# Mutational analysis of a minibinder against a Nocardioidaceae immunity protein

The surface covered by the binder joined an acidic loop, bearing a tryptophan and a proline, to a largely hydrophobic helical patch and a nearby glutamine and glutamate. It belonged to a contact-dependent growth inhibition system immunity protein from Nocardioidaceae, and a 69-residue minibinder met it mainly through helices 1 and 3. All structures and binding effects described here were computed, and none was measured.

Target sequence: MARDRIQELPRKSLSQLEGDDWGDAPDGATPLIKKVHALRHKPVSDLSDEDLRLLLGQGEGLQWLVPIALERLELDPCASGDMAPGALREQVARVSAEYWQRHAAERTRLESVPGCDEE

Starting binder sequence: MNPLMEGLTLLEKDAFYQMMPVFGKFDSDSDLVEYIIESDISEVEIPESLERYFKRIQRKLRRARREAQ

A model of the two together, with the target as the first chain:
Amino acid sequence: MARDRIQELPRKSLSQLEGDDWGDAPDGATPLIKKVHALRHKPVSDLSDEDLRLLLGQGEGLQWLVPIALERLELDPCASGDMAPGALREQVARVSAEYWQRHAAERTRLESVPGCDEE
Amino acid sequence: MNPLMEGLTLLEKDAFYQMMPVFGKFDSDSDLVEYIIESDISEVEIPESLERYFKRIQRKLRRARREAQ
């Protein structure tokens, strides 16, 4: 099952997991495009909390990255990356309704993560 | 900005504006939106590095137009 493989995937990038190498960013690409292309080659276990927030915000790699983000939030509900405390949880909560309709167990996991009370 | 683009992510909006000079003849983002919606991707000449963005944007713009009607 895809879920029971997350701990066996720490060395694989999104490019490898999806079988889809986007290659280098287009010439003249914006910083955002360049960053996303670079992050797609980074092992998913090595993605920082900010990297996850950025990719989730673009709807990238949800089936692989939502479970990783949930694991981090279960350890630290206030995980933020470079933003305010709790920013990762807020970004995961904004994942599309279509995704949650297909991943009910992950929705339950998110709902079980306490809110971040820190400022 | 064209209202059909409201559902695009920042990544997709950046890529949209990267594509405008590639085609070289659109005066507005609405003209490119219409071109993307109406195109058959198999007949579009576009650099390989931008083709995936074209396909993603086309799908979303077509959906947005259908939902607006």
């Amino acid at each position: 099952m895809a879920r029971d493989r997350i701990q066996e995937l720490p060395r694989k990038s999104l490019s490898q997991l999806e079988g889809d190498d986007w290659g280098d960013a287009p010439d003249g690409a914006t910083p955002l495009i360049k960053k996303v292309h670079a992050l797609r080659h980074k092992p998913v276990s090595d993605l920082s909390d900010e990297d996850l927030r950025l990719l989730l915000g673009q709807g990238e790699g949800l089936q692989w990255l939502v479970p990783i983000a949930l694991e981090r939030l279960e350890l630290d509900p206030c995980a933020s990356g470079d933003m305010a405390p709790g920013a990762l949880r807020e970004q995961v909560a904004r994942v599309s309704a279509e995704y949650w309709q297909r991943h009910a167990a992950e929705r339950t996991r998110l709902e079980s993560v306490p809110g971040c009370d820190e400022e | 900005m064209n209202p059909l683009m409201e559902g695009l992510t920042l990544l997709e909006k950046d890529a949209f504006y990267q594509m405008m000079p590639v085609f070289g003849k659109f005066d507005s983002d609405s003209d490119l939106v219409e071109y993307i919606i109406e195109s058959d991707i198999s007949e579009v000449e576009i650099p390989e590095s931008l083709e995936r963005y074209f396909k993603r944007i086309q799908r979303k713009l077509r959906r947005a137009r259908r939902e607006a009607q």

At each step, mutations were made in the working design, meaning the best binder so far, and judged against it.

## Tyr53Leu

By the model, Tyr53Leu made the design less likely to bind, and it was dropped. In binder helix 3, Tyr53 had packed against target His37 and hydrogen-bonded to it. The variant could not be placed reliably on the target. Leucine has neither a ring nor a hydroxyl, and either loss may have mattered.

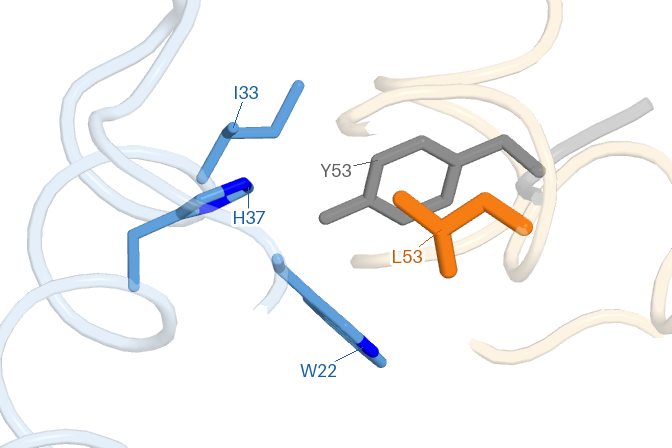
Tyr53Leu near target Trp22, Ile33 and His37, with the old side chain in gray, the new one in orange and target residues in blue. Throughout, dashed lines are the polar contacts of just the one model drawn; the text goes by what most predictions agree on, which may be fewer bonds.

## Leu11Phe

Leu11Phe was computed to be strongly unfavorable and was discarded. From helix 1, Leu11 had nestled against target Leu32, Ile33, Val36 and Gln58, with a backbone hydrogen bond to Gln58. No dependable complex emerged with phenylalanine. Although also hydrophobic, its rigid ring was probably too bulky for this site.

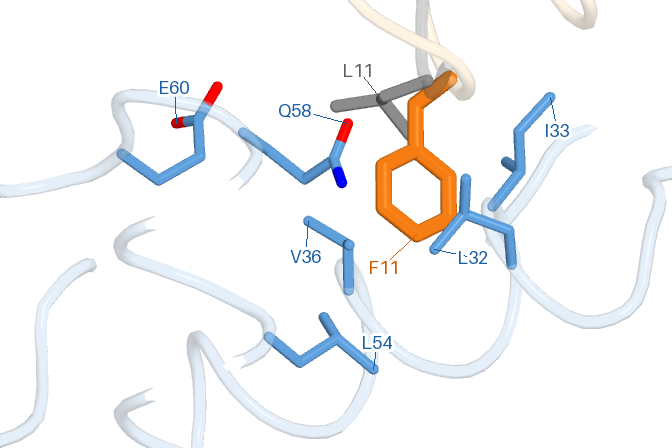
Leu11Phe, overlaid on the earlier design's pose, among target Leu32, Ile33, Val36 and Gln58.

## Leu10Phe

The Leu10Phe variant was expected to be a weaker binder and was not kept. Leu10, in helix 1, had only grazed target Leu32 and Gln58, yet its replacement left the binding mode uncertain. Such marginal contacts did not readily explain the loss.

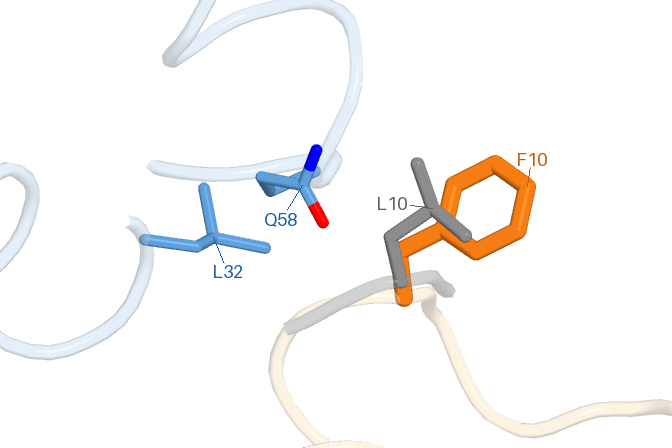
Leu10Phe beside target Leu32 and Gln58.

## Asp14Tyr

With Asp14Tyr, the design became much less likely to bind, by the model, so aspartate stayed. This helix 1 residue had hydrogen-bonded to target Thr30 and rested against Thr30 and Ile33. The variant had no well-defined placement. A short carboxylate is a good acceptor for a nearby polar group, whereas tyrosine probably overshot that partner and crowded the surface.

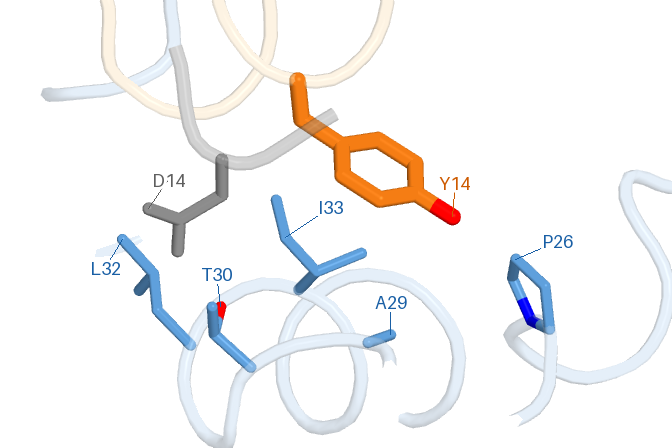
Asp14Tyr near target Thr30, Leu32 and Ile33.

## Ala15Val, Arg52Lys and Tyr53Phe

Together, Ala15Val, Arg52Lys and Tyr53Phe were computed to be unfavorable, and none was retained. Ala15 in helix 1 had lightly brushed target Ile33. In helix 3, Arg52 had formed a salt bridge with target Asp20 and lain against Trp22, while Tyr53 had engaged His37. The variant's position on the target was unresolved. Added bulk, a shorter cation or the missing hydroxyl could each have contributed, and their effects could not be separated.

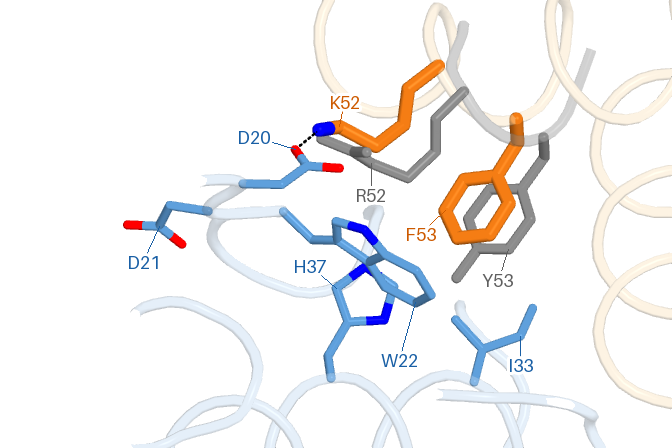
Arg52Lys and Tyr53Phe near target Asp20, Trp22 and His37.

## Ser49Leu

Ser49Leu gave what was expected to be a weaker binder and was set aside. Ser49, in helix 3, had sat against target Pro26, and the leucine variant found no convincing fit. Proline can be a good hydrophobic partner, but there may have been room here only for a small side chain.

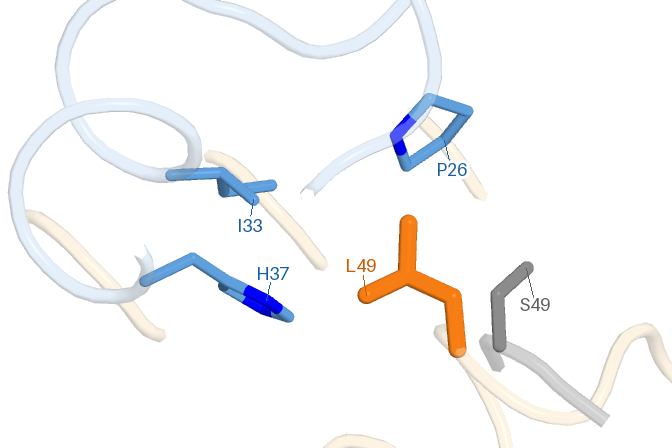
Ser49Leu near target Pro26, Ile33 and His37.

## Glu12Asp

Glu12Asp was computed to be favorable and entered the working design. Neither residue at this helix 1 position made a persistent contact with the target. The mutation kept the negative charge and shortened the side chain by one methylene group, but the contacts offered no explanation for the gain.

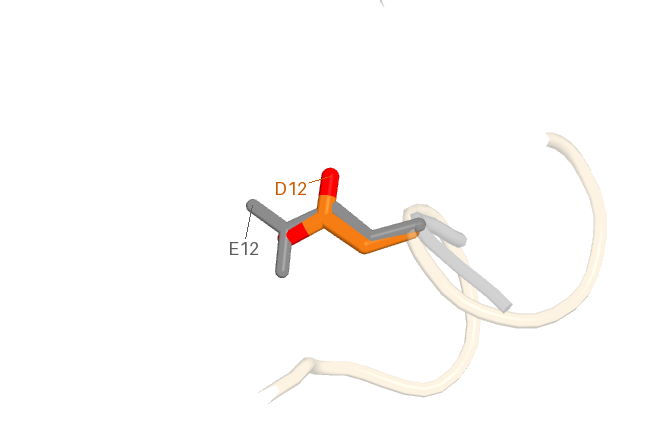
Glu12Asp, with no target residue close enough to be drawn.

## Arg52Glu

Arg52Glu was expected to yield a far weaker binder and was rejected. The arginine had paired with target Asp20 and leaned on Trp22, whereas the glutamate variant could not be docked with confidence. Reversing the charge put a carboxylate near target Asp20 and Asp21, so repulsion was a plausible cause.

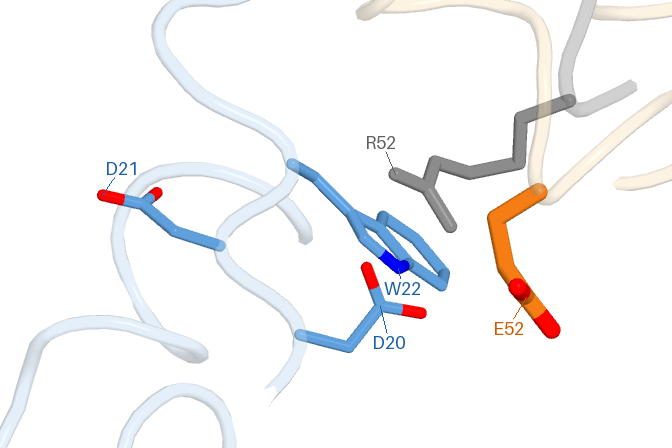
Arg52Glu facing target Asp20, Asp21 and Trp22.

## Glu6Arg, Leu10Asp and Arg63Lys

The combination of Glu6Arg, Leu10Asp and Arg63Lys was more likely to bind, by the model, and all three were carried forward. Binder position 6, in a loop, had no lasting target contact before or after. Leu10 by now made a backbone hydrogen bond to target Gln58, which Asp10 preserved. In helix 3, the salt bridge from Arg63 to target Glu98 gave way to a glancing contact from lysine. These contacts did not account for the gain, and no single mutation could be credited.

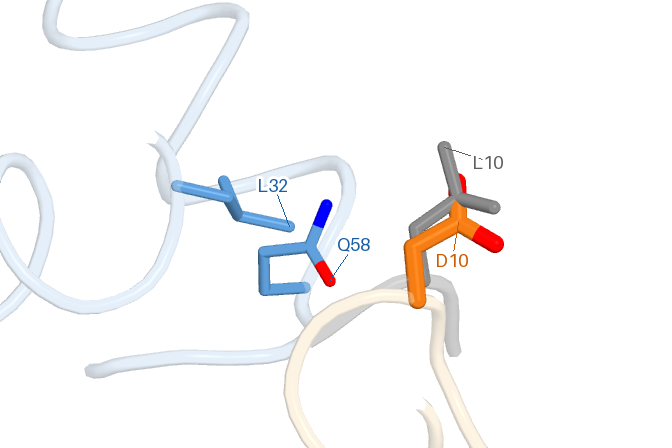
Leu10Asp beside target Leu32 and Gln58.

## Ala15Pro

Ala15Pro was computed to be highly unfavorable and went no further. Alanine had made only faint contact with target Ile33, but with proline no reliable complex was obtained. Proline lacks the amide hydrogen needed within a helix, and it may have distorted helix 1 near the binder's Leu11 and Asp14.

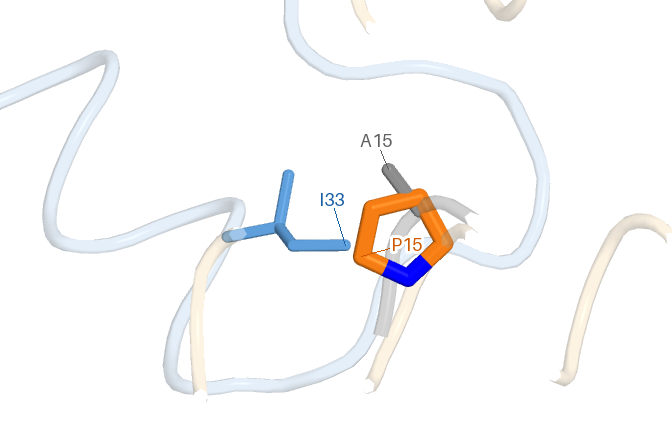
Ala15Pro beside target Ile33.

## Arg52Ile

Arg52Ile left the design about equally likely to bind, by the model, and was not adopted. Isoleucine lost the salt bridge to target Asp20 but still packed against Trp22. Meanwhile, binder Tyr53 gained contact with target Pro26, and binder Arg56 with Trp22. The added packing may have offset the lost ion pair.

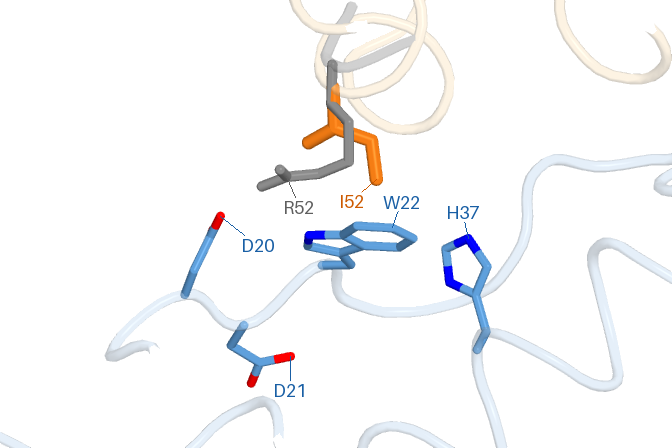
Arg52Ile near target Asp20, Asp21, Trp22 and His37.

## Lys63Asp

Lys63Asp was computed to be roughly neutral, and lysine remained. Its slight contact with target Glu98 disappeared, and aspartate formed no steady replacement. Tolerance of charge reversal suggested that this peripheral part of helix 3 contributed little.

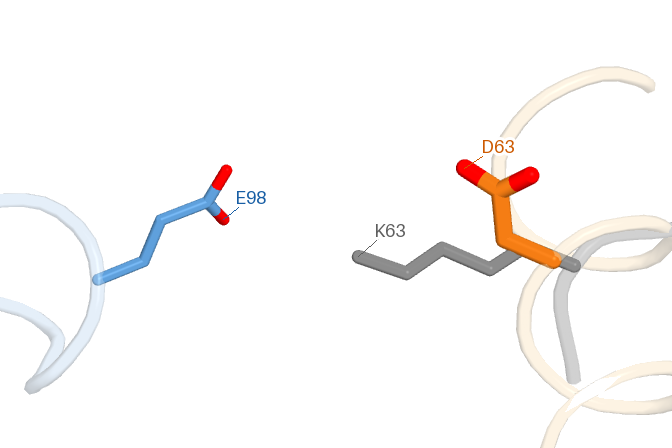
Lys63Asp near target Glu98.

## Thr9Tyr

By the model, the Thr9Tyr variant was far less likely to bind, and it was abandoned. Thr9, in the loop preceding helix 1, had packed against target Gln58, and tyrosine left the binder without a credible placement. The large ring may have been too big for the space. Threonine also often caps the start of a helix, a role that tyrosine fills poorly.

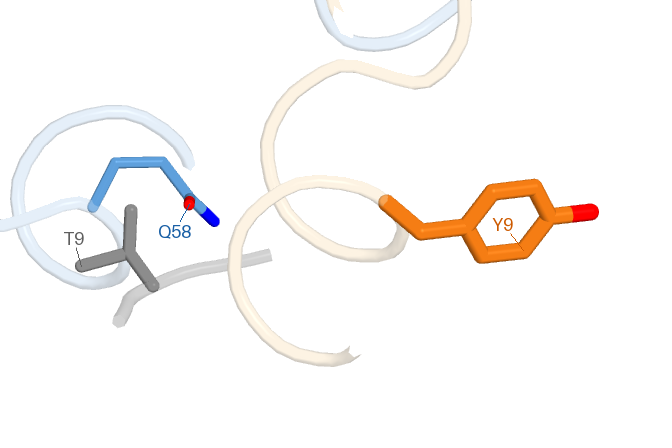
Thr9Tyr, overlaid on the earlier design's pose, beside target Gln58.

## Gln18Val

Gln18Val produced what was expected to be a stronger binder, and it became the working design. Gln18, in helix 1, had been hydrogen-bonded to the backbone of target Asp27. Valine gave up that bond and packed against target Gly28. Because glycine leaves the backbone accessible, a compact nonpolar group may have gained more there than a flexible amide competing with water.

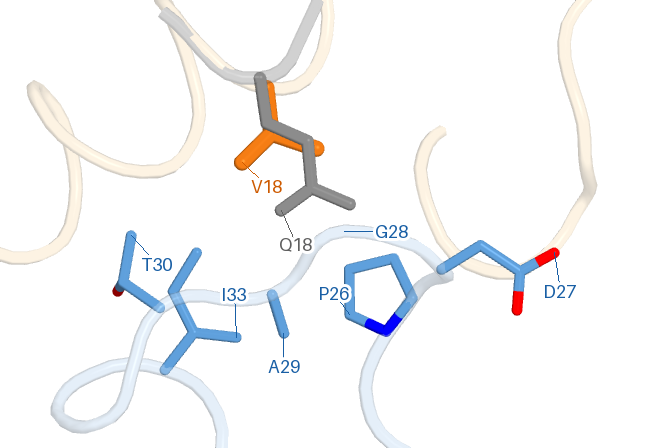
Gln18Val by the target loop at Pro26, Asp27, Gly28 and Ala29.

## Leu50Ala

A much weaker binder was expected from Leu50Ala, so leucine was retained. Leu50, in helix 3, had packed against target Pro26, with which alanine kept no steady contact. Binder Val18 also lost its contact with target Gly28. Binder Thr9 gained a hydrogen bond to target Gln58, and binder Met19 met target Pro26 and Ile33, but these did not compensate. The leucine's bulk probably helped seat the binder against the loop.

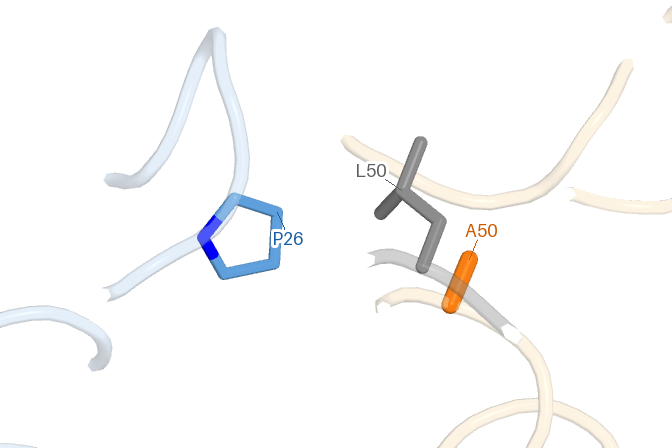
Leu50Ala beside target Pro26.

## Arg52Ile in the Val18 background

Repeated in the current working design, Arg52Ile was computed to be essentially neutral, and arginine stayed. Isoleucine forfeited the salt bridge to target Asp20 and a hydrogen bond to the Asp21 backbone, keeping only the packing on Trp22. No new contacts appeared elsewhere this time, which suggested that the polar bonds were dispensable while Trp22 remained covered.

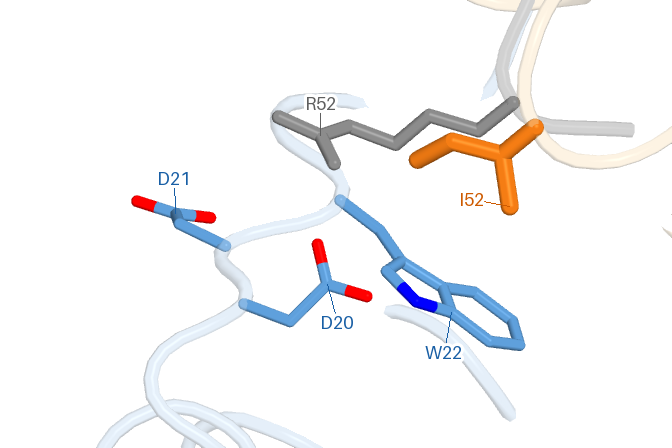
Arg52Ile facing target Asp20, Asp21 and Trp22.

## Val18Asn

Val18Asn was computed to be unfavorable and was not carried forward. Asparagine exchanged valine's packing against target Gly28 for a hydrogen bond to that residue's backbone. As with the original glutamine, a polar bond to this loop seemed to be worth less than nonpolar contact.

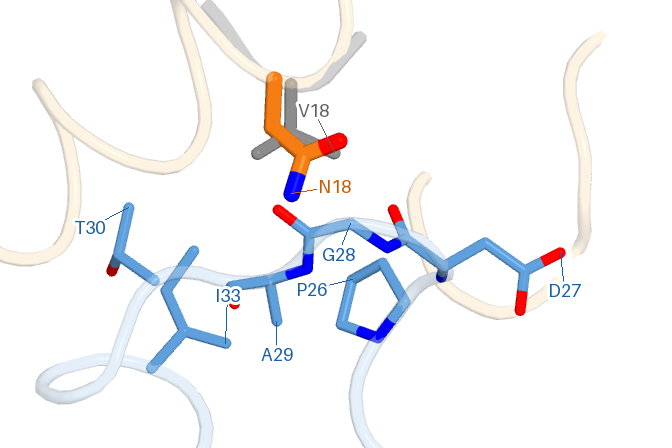
Val18Asn near target Asp27, Gly28 and Ala29.

## Asp10Asn

The Asp10Asn variant was expected to bind about as strongly as the working design, which kept aspartate. Both residues made the backbone hydrogen bond to target Gln58. The negative charge therefore appeared unnecessary, consistent with a contact that had persisted through different side chains.

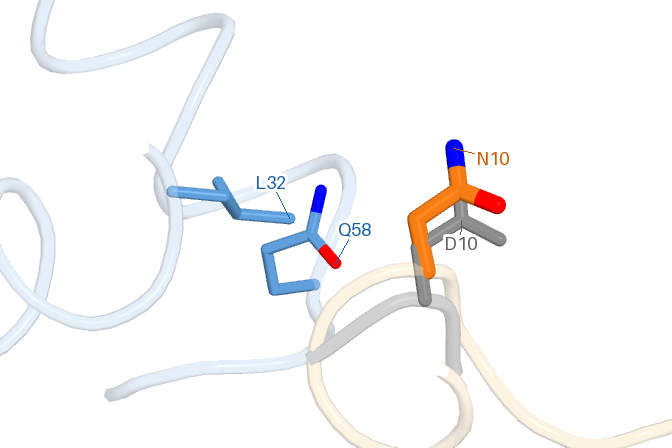
Asp10Asn beside target Leu32 and Gln58.

## Val18Ala

Val18Ala made binding less likely, by the model, and valine was kept. Alanine lost the packing against target Gly28 and made no other stable contact. Being nonpolar was apparently insufficient, since the side chain also had to reach the loop.

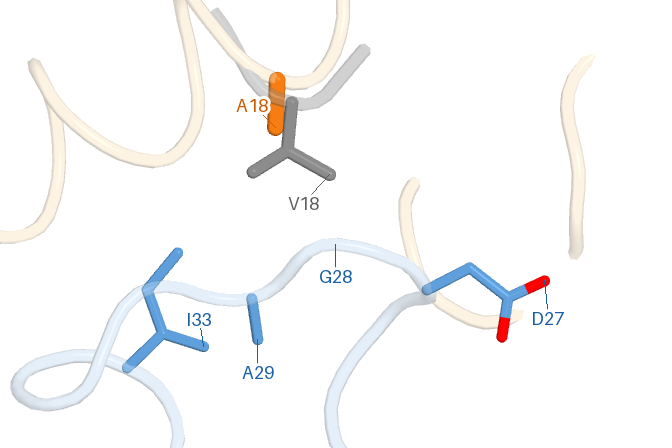
Val18Ala near target Asp27, Gly28, Ala29 and Ile33.

## The resulting design and the preferences of the target

The best design overall arose at the Gln18Val step and carried Glu6Arg, Leu10Asp, Glu12Asp, Gln18Val and Arg63Lys. It was expected to be a far stronger binder than the starting design, and its interface was predicted with confidence.

Final binder sequence: MNPLMRGLTDLDKDAFYVMMPVFGKFDSDSDLVEYIIESDISEVEIPESLERYFKRIQRKLRKARREAQ

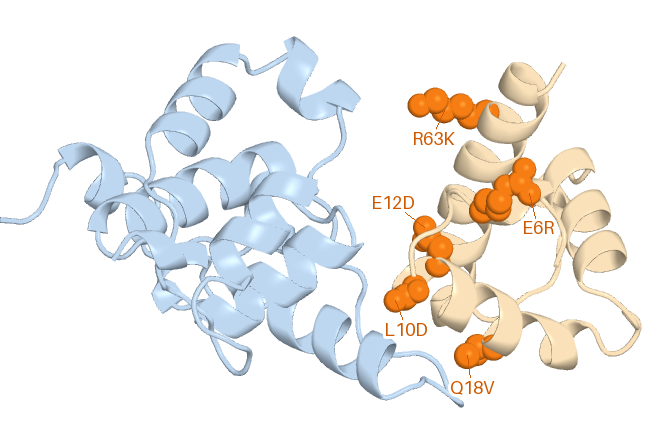
The whole final complex, with the target in pale blue, the binder in pale orange and side chains that differ from the start as orange spheres.

Around helix 1, the predictions favored a close fit of modestly sized side chains. Binder Leu11 lay at the center, ultimately contacting target Trp22, Leu32, Ile33, Val36, Gln58 and Glu60. It was flanked by a compact Thr9 against target Gln58 and a short, hydrogen-bonding Asp14 at target Thr30. At binder position 18, valine against target Gly28 was preferred to an amide or alanine. Position 10 bonded through its backbone and accepted aspartate or asparagine.

On helix 3, they favored a small Ser49 and a bulkier, hydrophobic Leu50 against target Pro26, with Tyr53 packing and hydrogen-bonding at target His37. Binder position 52 could cover target Trp22 with either arginine or isoleucine. Binder Arg56 paired with target Glu60, although its contribution was not tested, and charge at position 63 seemed to matter little.

The changes to avoid, according to the predictions, were aromatic residues at binder positions 9, 10, 11 and 14, proline at 15, leucine at 49 or 53, truncation of Leu50 to alanine, and a negative charge at 52 facing the target's acidic loop.